User: The target is a protein designated 55, with this sequence: MGLVTNLEIRINSIQFVDDERVNVRFQGVDQEGQINLNGYVVATQMEYFQNAGMDPLKELVKQKIVERIEGTGVEEEGAAE

The starting antibody Fv, numbered sequentially along its heavy (H:) and light (L:) chains, is: VH: QVQLQESGAELVRPGASVKLSCKASGYTFTKFPINWVKQRPGQGLEWIGNIVAGNGKTNYNQKFKDKATLTVDKSSNTAYIQLSSPTSEDSAVYYCTRLGRQGLYWGQGTTLTVSA VL: DIQLTQSPALMSASPGEKVTMTCSASSSVNDIYWYQQKPRSSPKPWIYLVSNLASGVPARFSGSGSGTSYSLTISSMEAEDAATYYCQQVYVGLFTFGGGTKLELK

The two are predicted to dock like this:
């Protein structure tokens, strides 16, 4: 069971940092209080506004955290050997 | 350069259908929402809502939910606002906007006059 | 859900005076923008992300604040600064404008 499954997210701030990127700062704590995460995730404006509302935005943050942890979207290129 | 070109001034009777347009250029239209803002004569700015051009998802100010309908035509890079059952309270300048790094890019505004 | 209250609604200043106007948020925010609007013109970006001047804005302007309290300051009033100033922010995908501060030349 991944640590982000039961992570409670509090959104601390939202900053539009360039023409496309939105930084969403958060704090996350698991239900047992054993994991405490702080930081921000990067979303596009499209992603942010598609997920308007506090609950959808928290889910977007969780998704981005998982992607960062697992390296989703980064594929190992085939080695030329 | 981001440019938002709005349709020309409109004079309509109460209740007549009205649809204003905003043609975007200088950026990838489908990557950004278009916002609409209302300003009555001598009054402040009111956000009506926005539409994510790429998929048509809308977010509305609750005040305008039953007044305004936002749509896009991706093939022409154009956003629209349609106002239901216009009254004199809808007489205003309507701006389309897009959020950028330094704040909102603004169209030139469309003056809508609803008169008997 | 967020409300922005600007104060004062109307003020005047003589050339050379320091001008300060405020924008109060009903909840803590950190992404306040300011716009300048002159009659019969679209608003113009003026200050972004609390304290950064938009392109072309004179150095006599500054922005500051945190939490629920933000301000726009003109260190020395000039005639061209007479305008209405709006604060604005985005909260969870919803935009809110303050009611504006109209600044007149005395």
């Amino acid at each position: 069971m991944g640590l982000v499954t039961n992570l409670e997210i509090r959104i601390n701030s939202i900053q539009f940092v360039d023409d496309e990127r939105v930084n969403v700062r958060f704090q996350g704590v698991d239900q047992e209080g054993q994991i405490n995460l702080n930081g921000y995730v990067v979303a596009t404006q499209m992603e942010y506004f598609q997920n308007a509302g506090m609950d959808p935005l928290k889910e977007l943050v969780k998704q981005k955290i998982v992607e960062r942890i697992e390296g989703t979207g980064v594929e190992e290129e085939g080695a030329a050997e | 350069q981001v440019q938002l070109q709005e349709s020309g001034a409109e004079l309509v009777r109460p209740g007549a259908s009205v649809k204003l347009s905003c043609k975007a250029s200088g950026y990838t239209f489908t990557k950004f929402p278009i916002n609409w803002v209302k300003q009555r004569p001598g009054q402040g700015l009111e956000w009506i809502g926005n539409i994510v051009a790429g998929n048509g998802k809308t977010n509305y100010n609750q005040k305008f939910k039953d007044k305004a309908t936002l749509t896009v035509d991706k093939s022409s890079n154009t956003a629209y606002i349609q106002l239901s059952s216009p009254t004199s309270e809808d007489s205003a300048v309507y701006y389309c906007t897009r959020l950028g790094r330094q704040g909102l890019y603004w169209g030139q505004g469309t003056t809508l006059t609803v008169s008997a | 859900d967020i409300q922005l209250t600007q104060s004062p609604a109307l003020m005047s200043a003589s050339p050379g005076e320091k001008v300060t106007m405020t924008c109060s948020a009903s909840s803590s925010v950190n992404d306040i923008y300011w716009y300048q609007q002159k009659p019969r013109s679209s608003p113009k970006p003026w200050i972004y992300l609390v304290s950064n001047l938009a392109s072309g804005v004179p150095a006599r302007f500054s922005g500051s604040g945190s939490g629920t309290s933000y301000s726009l300051t003109i260190s020395s009033m000039e005639a061209e600064d007479a305008a209405t100033y709006y604060c604005q922010q985005v909260y969870v995908g919803l935009f809110t404008f303050g009611g504006g501060t109209k600044l007149e030349l005395k």

Advisor: All the structures and binding outcomes here are computed predictions rather than measurements.

User: The first trial puts glycine in place of H:Arg98, which forms a CDR-H3 salt bridge with the target's Asp19. If I drop this mutation from the panel, would I miss a better binder?

Advisor: No, drop it; predicted binding declines. Glycine makes no lasting contact, the pose shifts, and H:Phe32 and H:Val52 lose some of their packing. The salt bridge probably helps hold the heavy chain in position.

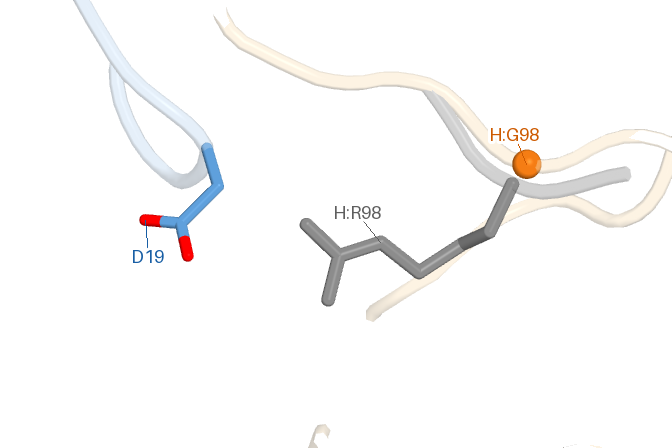
Glycine (orange) in place of H:Arg98 (gray), with the target's Asp19 in blue. Throughout, dashed lines are the polar contacts of just the one model drawn; the text follows the consensus of the predictions, so the two can differ.

User: H:Pro33 in CDR-H1 rests against the target's Phe49, and H:Asn59 in CDR-H2 hydrogen-bonds to that residue's backbone. Could leucine in place of H:Pro33, with aspartate in place of H:Asn59, weaken the interaction?

Advisor: Yes, the pair is predicted to weaken it greatly, and no reliable pose emerges. Leucine may crowd the ring, and aspartate lacks asparagine's hydrogen-bond donor, but this trial cannot separate their effects.

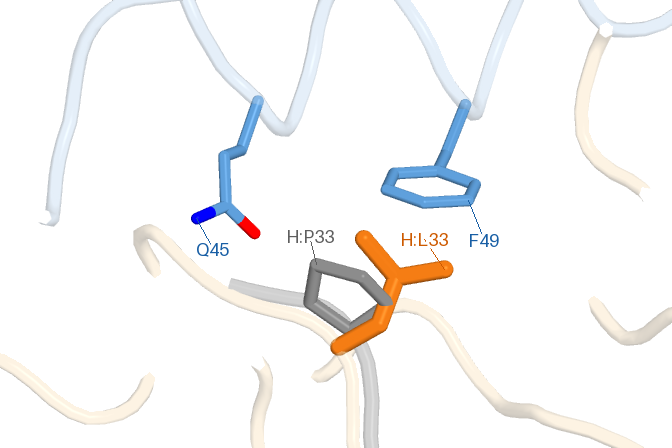
Leucine in place of H:Pro33, with the target's Gln45 and Phe49.

User: L:Val92 in CDR-L3 touches the target's Gly53 and Met54, and its backbone hydrogen-bonds to Tyr48 and Gly53. Does tyrosine in place of L:Val92 disrupt association?

Advisor: No, the model has it promoting association, so this variant becomes the parent for further mutations. Tyrosine keeps those contacts and also reaches the target's Ile11, Ile14 and Leu57. Its ring probably covers a hydrophobic patch that valine is too short to fill.

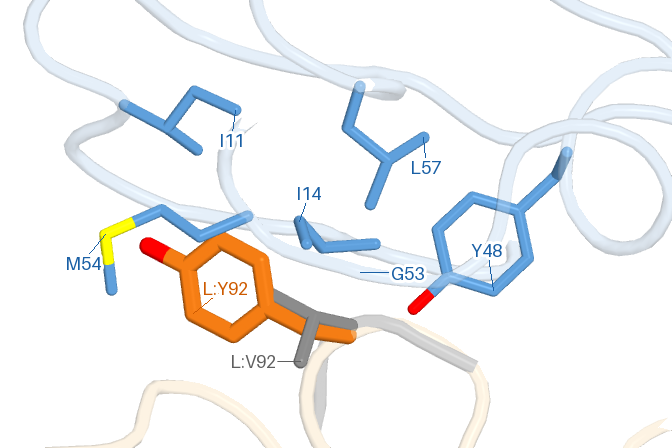
Tyrosine in place of L:Val92, among the target's Ile11, Ile14, Tyr48, Gly53, Met54 and Leu57.

User: H:Gly100 in CDR-H3 only grazes the target's Asp19 and Gln45. Is serine in place of H:Gly100 tolerated without loss of affinity?

Advisor: No, predicted affinity falls. Serine grazes the same residues, and L:Asn30 gains a hydrogen bond to the backbone of the target's Ile14, so the contacts don't explain the loss. The loop may need glycine's backbone freedom.

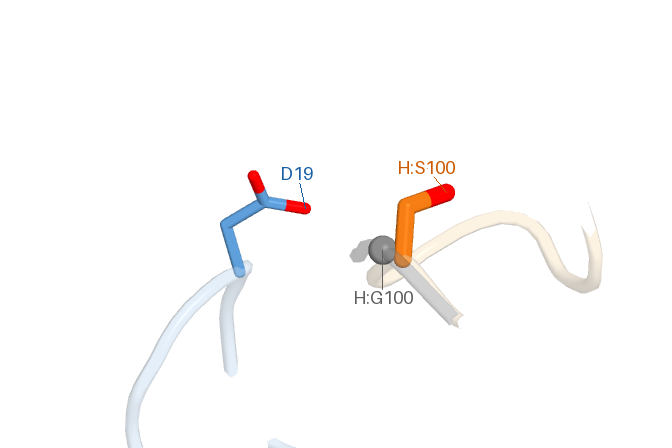
Serine in place of H:Gly100, near the target's Asp19.

User: I'm tempted to skip glycine in place of H:Pro33 combined with tryptophan in place of L:Tyr92. The proline meets the target's Phe49, and the tyrosine covers the patch around Ile14. Would I miss a better binder?

Advisor: No, binding is expected to decline. Glycine gives up Phe49, while tryptophan keeps most of tyrosine's contacts but misses Ile14. H:Asn55 also leaves the target's Gln50, though new contacts form elsewhere. Lost packing at either mutated site could be responsible.

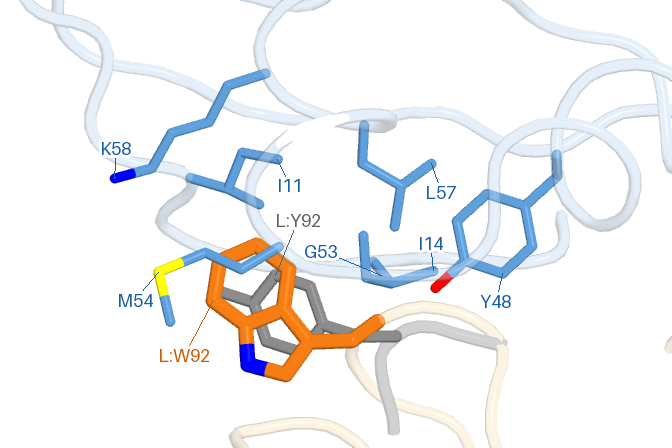
Tryptophan in place of L:Tyr92, with target residues including Ile11, Ile14, Met54 and Leu57.

User: H:Gly54 in CDR-H2 brushes the target's Met46. H:Leu99 in CDR-H3 lies against Phe16, with a backbone hydrogen bond to Gln45. Could serine in place of H:Gly54, plus tyrosine in place of H:Leu99, weaken the interaction?

Advisor: Yes, the prediction is weaker binding. Serine settles against Met46 and tyrosine keeps leucine's contacts. Despite gains elsewhere, the binder loses packing between H:Asn55 and the target's Gln50, H:Arg101 and Asp18, and L:Val90 and Phe49. Added bulk at either site may nudge the neighboring loops.

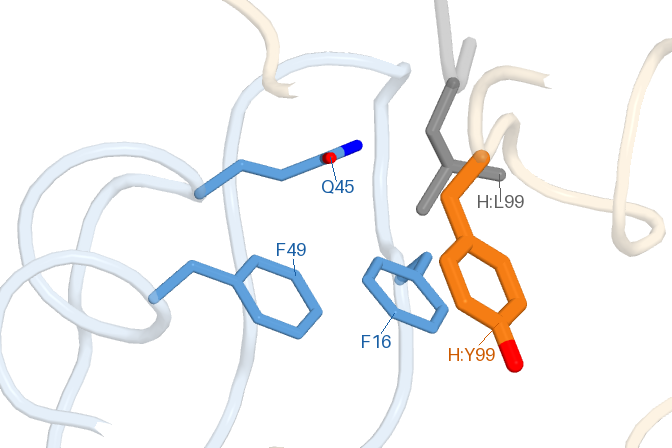
Tyrosine in place of H:Leu99, with the target's Phe16, Gln45 and Phe49.

User: L:Tyr91 in CDR-L3 makes only glancing contact with the target's Tyr48 and Met54. Does glutamate in place of L:Tyr91 disrupt association?

Advisor: Yes, modelled association suffers, even though glutamate reaches the target's Ile14 and L:Val90 gains a backbone hydrogen bond to Tyr48. A negative charge may be costly beside that hydrophobic surface, or the tyrosine may support the loop's shape.

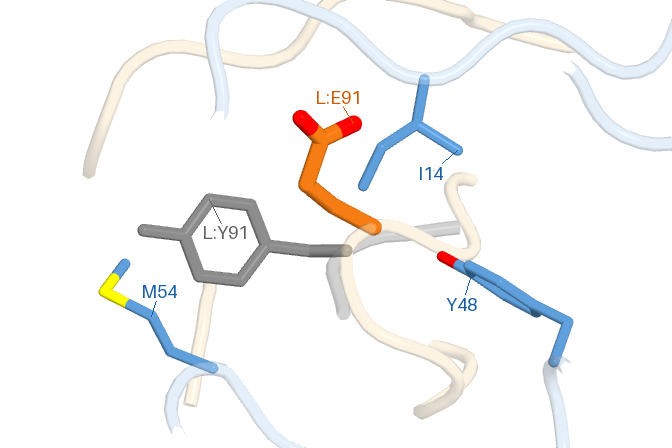
Glutamate in place of L:Tyr91, with the target's Ile14, Tyr48 and Met54.

User: H:Phe32 in CDR-H1 sits against the target's Asp19, Glu20 and Gln45, and H:Asn55 in CDR-H2 against Gln50. Are tyrosine in place of H:Phe32 and threonine in place of H:Asn55 tolerated together?

Advisor: Yes, predicted affinity even improves, and both mutations join the parent. Threonine stays against Gln50 and adds a hydrogen bond to it, while tyrosine keeps Glu20 and Gln45 but not Asp19. H:Lys31 loses its salt bridge to the target's Glu20, and H:Val52 leaves Met46 and Gln50. The new hydrogen bond may help, as may a more polar ring on this polar surface, but neither mutation is tested alone.

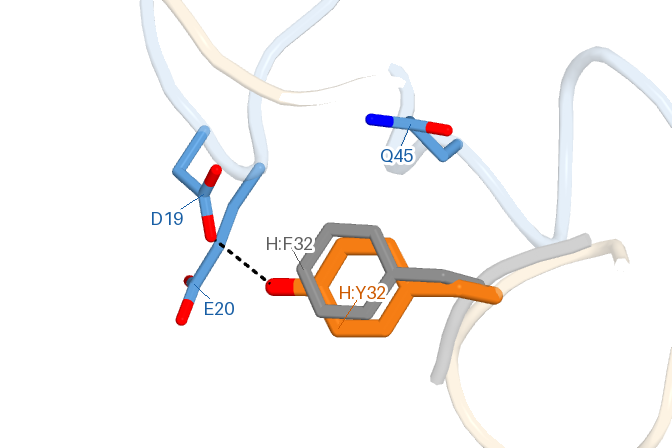
Tyrosine in place of H:Phe32, with the target's Asp19, Glu20 and Gln45.

User: H:Arg101 in CDR-H3 leans on the target's Asp18, and its backbone hydrogen-bonds to Asp19. Would leaving out tyrosine in place of H:Arg101 mean missing a better binder?

Advisor: Yes, keep it; it is predicted to bind better and is carried into the parent. Tyrosine preserves both contacts and adds the target's Val17, while H:Leu99 gains Phe49 and L:Val90 gains Tyr48. The arginine has no salt bridge to lose, so this position seems to reward packing more than positive charge.

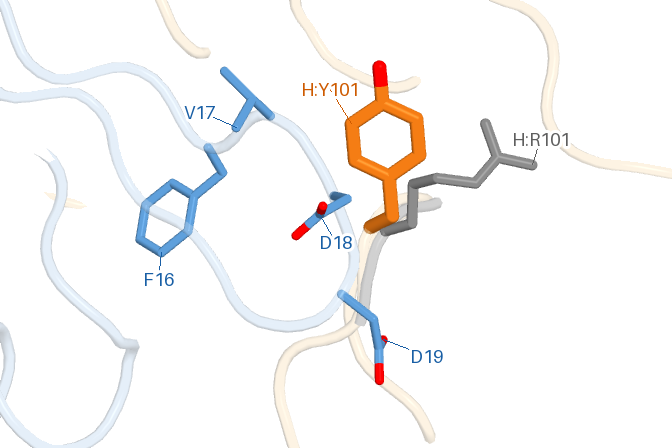
Tyrosine in place of H:Arg101, along the target's Phe16, Val17, Asp18 and Asp19.

User: H:Asn50 in CDR-H2 just skims the target's Phe49, and H:Tyr101 now lies along Val17 to Asp19. Could phenylalanine in place of H:Asn50, with aspartate in place of H:Tyr101, weaken the interaction?

Advisor: Yes, computed binding is far weaker, and the binder adopts a different pose. Phenylalanine meets Phe49, but aspartate has no stable contact. Repulsion from the target's Asp18 and Asp19 is plausible, although crowding by the new ring could also contribute.

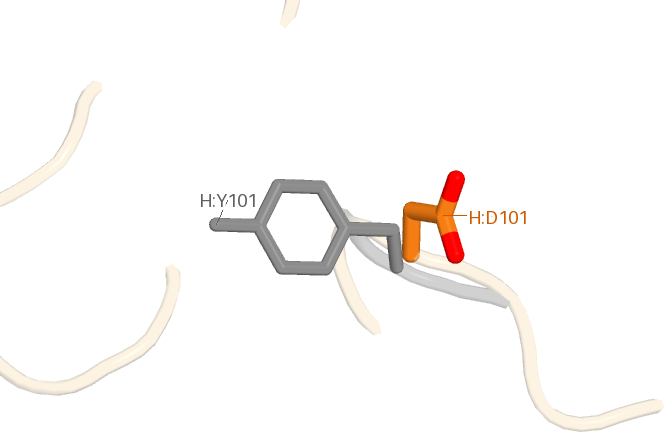
Aspartate in place of H:Tyr101, with the parent superposed on the variant's pose and no target residue near enough to draw.

User: L:Asp31 in CDR-L1 lightly touches the target's Ile14 and Phe16. Does asparagine in place of L:Asp31 disrupt association?

Advisor: No, predicted association is essentially unaffected, and the parent stays. Asparagine hydrogen-bonds to the backbone of Ile14, while L:Val90 loses its packing on the target's Tyr48. The gain and loss may offset each other.

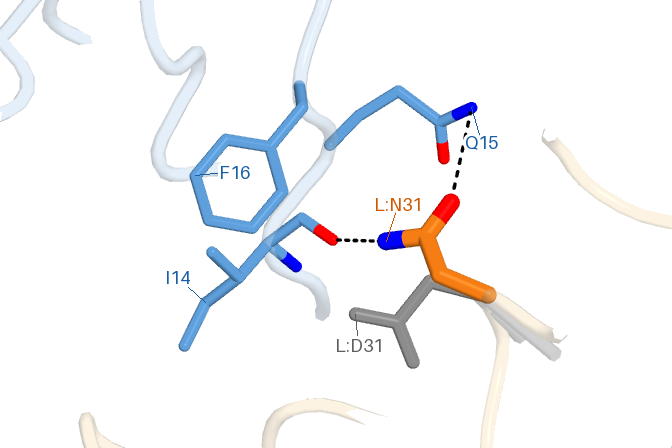
Asparagine in place of L:Asp31, with the target's Ile14, Gln15 and Phe16.

User: H:Val52 in CDR-H2 presses against the target's Phe49. Is threonine in place of H:Val52 tolerated without loss of affinity?

Advisor: No, predicted affinity drops sharply, and the model cannot place the binder with confidence. Threonine has nearly valine's shape but trades a methyl for a hydroxyl, which suggests that this contact with the ring needs to be nonpolar.

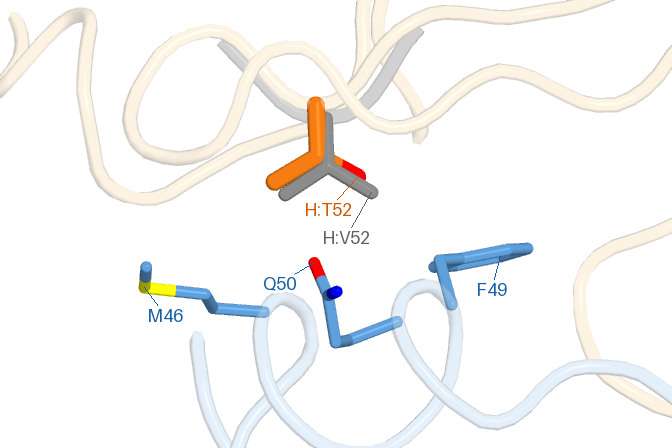
Threonine in place of H:Val52, overlaid on the parent's pose beside the target's Met46, Phe49 and Gln50.

User: L:Ile32 in CDR-L1 has no consistent contact with the target. Would I miss a better binder by dropping methionine in place of L:Ile32?

Advisor: No, it is expected to bind about the same, so the parent keeps isoleucine. Methionine doesn't engage the target either, which probably explains the result. H:Tyr101 picks up the target's Phe16 and L:Asn30 picks up Ser13, without evident benefit.

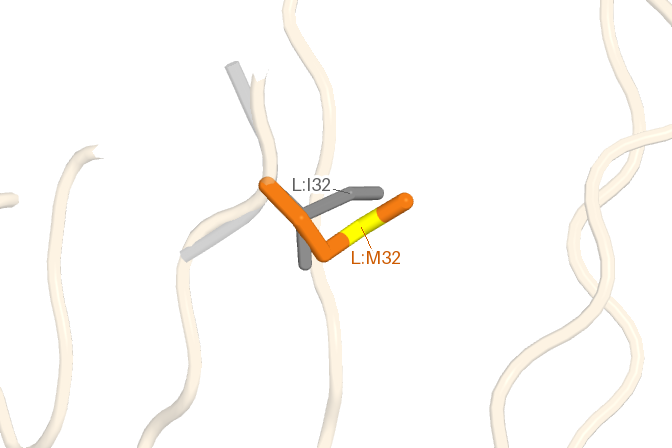
Methionine in place of L:Ile32, with no target residue near enough to draw.

User: H:Arg98 still pairs with the target's Asp19. Could leucine in place of H:Arg98 weaken the interaction?

Advisor: Yes, the predicted loss is large, with no dependable pose. Leucine offers bulk but cannot form the salt bridge. Together with the glycine result, this suggests that Asp19 needs a charged partner here.

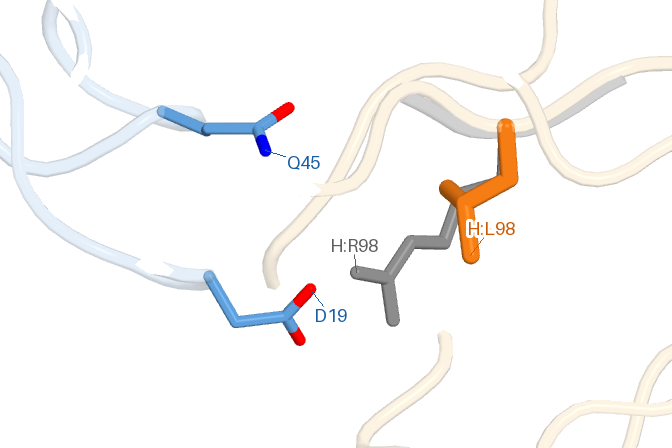
Leucine in place of H:Arg98, overlaid on the parent's pose beside the target's Asp19 and Gln45.

User: Does alanine in place of H:Pro33, on its own, disrupt association? The proline still rests on the target's Phe49.

Advisor: No, modelled association is about the same, and the parent keeps proline. Alanine maintains the Phe49 contact, and H:Tyr101 gains the target's Phe16. A small nonpolar side chain seems sufficient. The glycine and leucine results fit that reading, though each comes with another mutation.

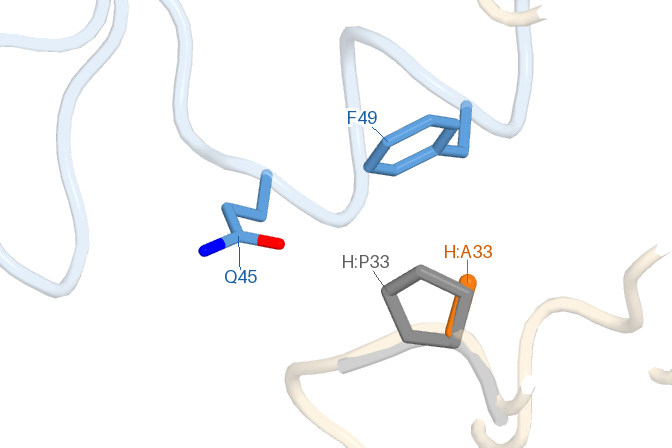
Alanine in place of H:Pro33, with the target's Gln45 and Phe49.

User: Which design is best overall, and what does this target want from a binder?

Advisor: The best carries tyrosine in place of L:Val92, H:Phe32 and H:Arg101, and threonine in place of H:Asn55. It is predicted to bind far better than the starting design, with a confidently modelled interface in which H:Lys31 again pairs with the target's Glu20.

Its sequence is: VH: QVQLQESGAELVRPGASVKLSCKASGYTFTKYPINWVKQRPGQGLEWIGNIVAGTGKTNYNQKFKDKATLTVDKSSNTAYIQLSSPTSEDSAVYYCTRLGYQGLYWGQGTTLTVSA VL: DIQLTQSPALMSASPGEKVTMTCSASSSVNDIYWYQQKPRSSPKPWIYLVSNLASGVPARFSGSGSGTSYSLTISSMEAEDAATYYCQQVYYGLFTFGGGTKLELK

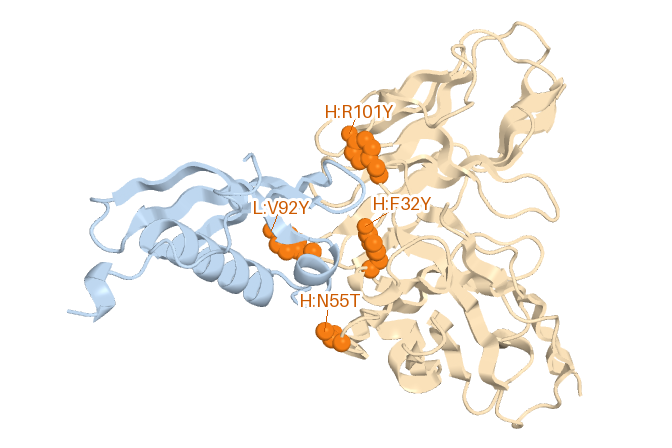
The final complex, with the target in pale blue, the binder in pale orange and the side chains that differ from the start as orange spheres.

The predictions favor nonpolar side chains around the target's Phe49 and Phe16, supplied by H:Val52, H:Leu99, L:Val90, L:Phe95 and a small residue at H:33. They favor tyrosine at L:92 to cover the target's Ile11, Ile14, Met54 and Leu57, with the CDR-L3 backbone hydrogen-bonded to Tyr48 and Gly53. The target's acidic loop suits arginine at H:98 for Asp19 and tyrosine at H:101 along Val17 and Asp18. H:Tyr32 and H:Thr55 are favored as a pair, the latter hydrogen-bonding to the target's Gln50.

The predictions argue against removing H:Arg98, making H:52 polar, or putting serine at H:100 or glutamate at L:91. Aspartate at H:59 or H:101, and extra bulk at H:33, H:50, H:54, H:99 or L:92, are suspect only from paired mutations. The swaps tried at L:31 and L:32 offer no predicted gain.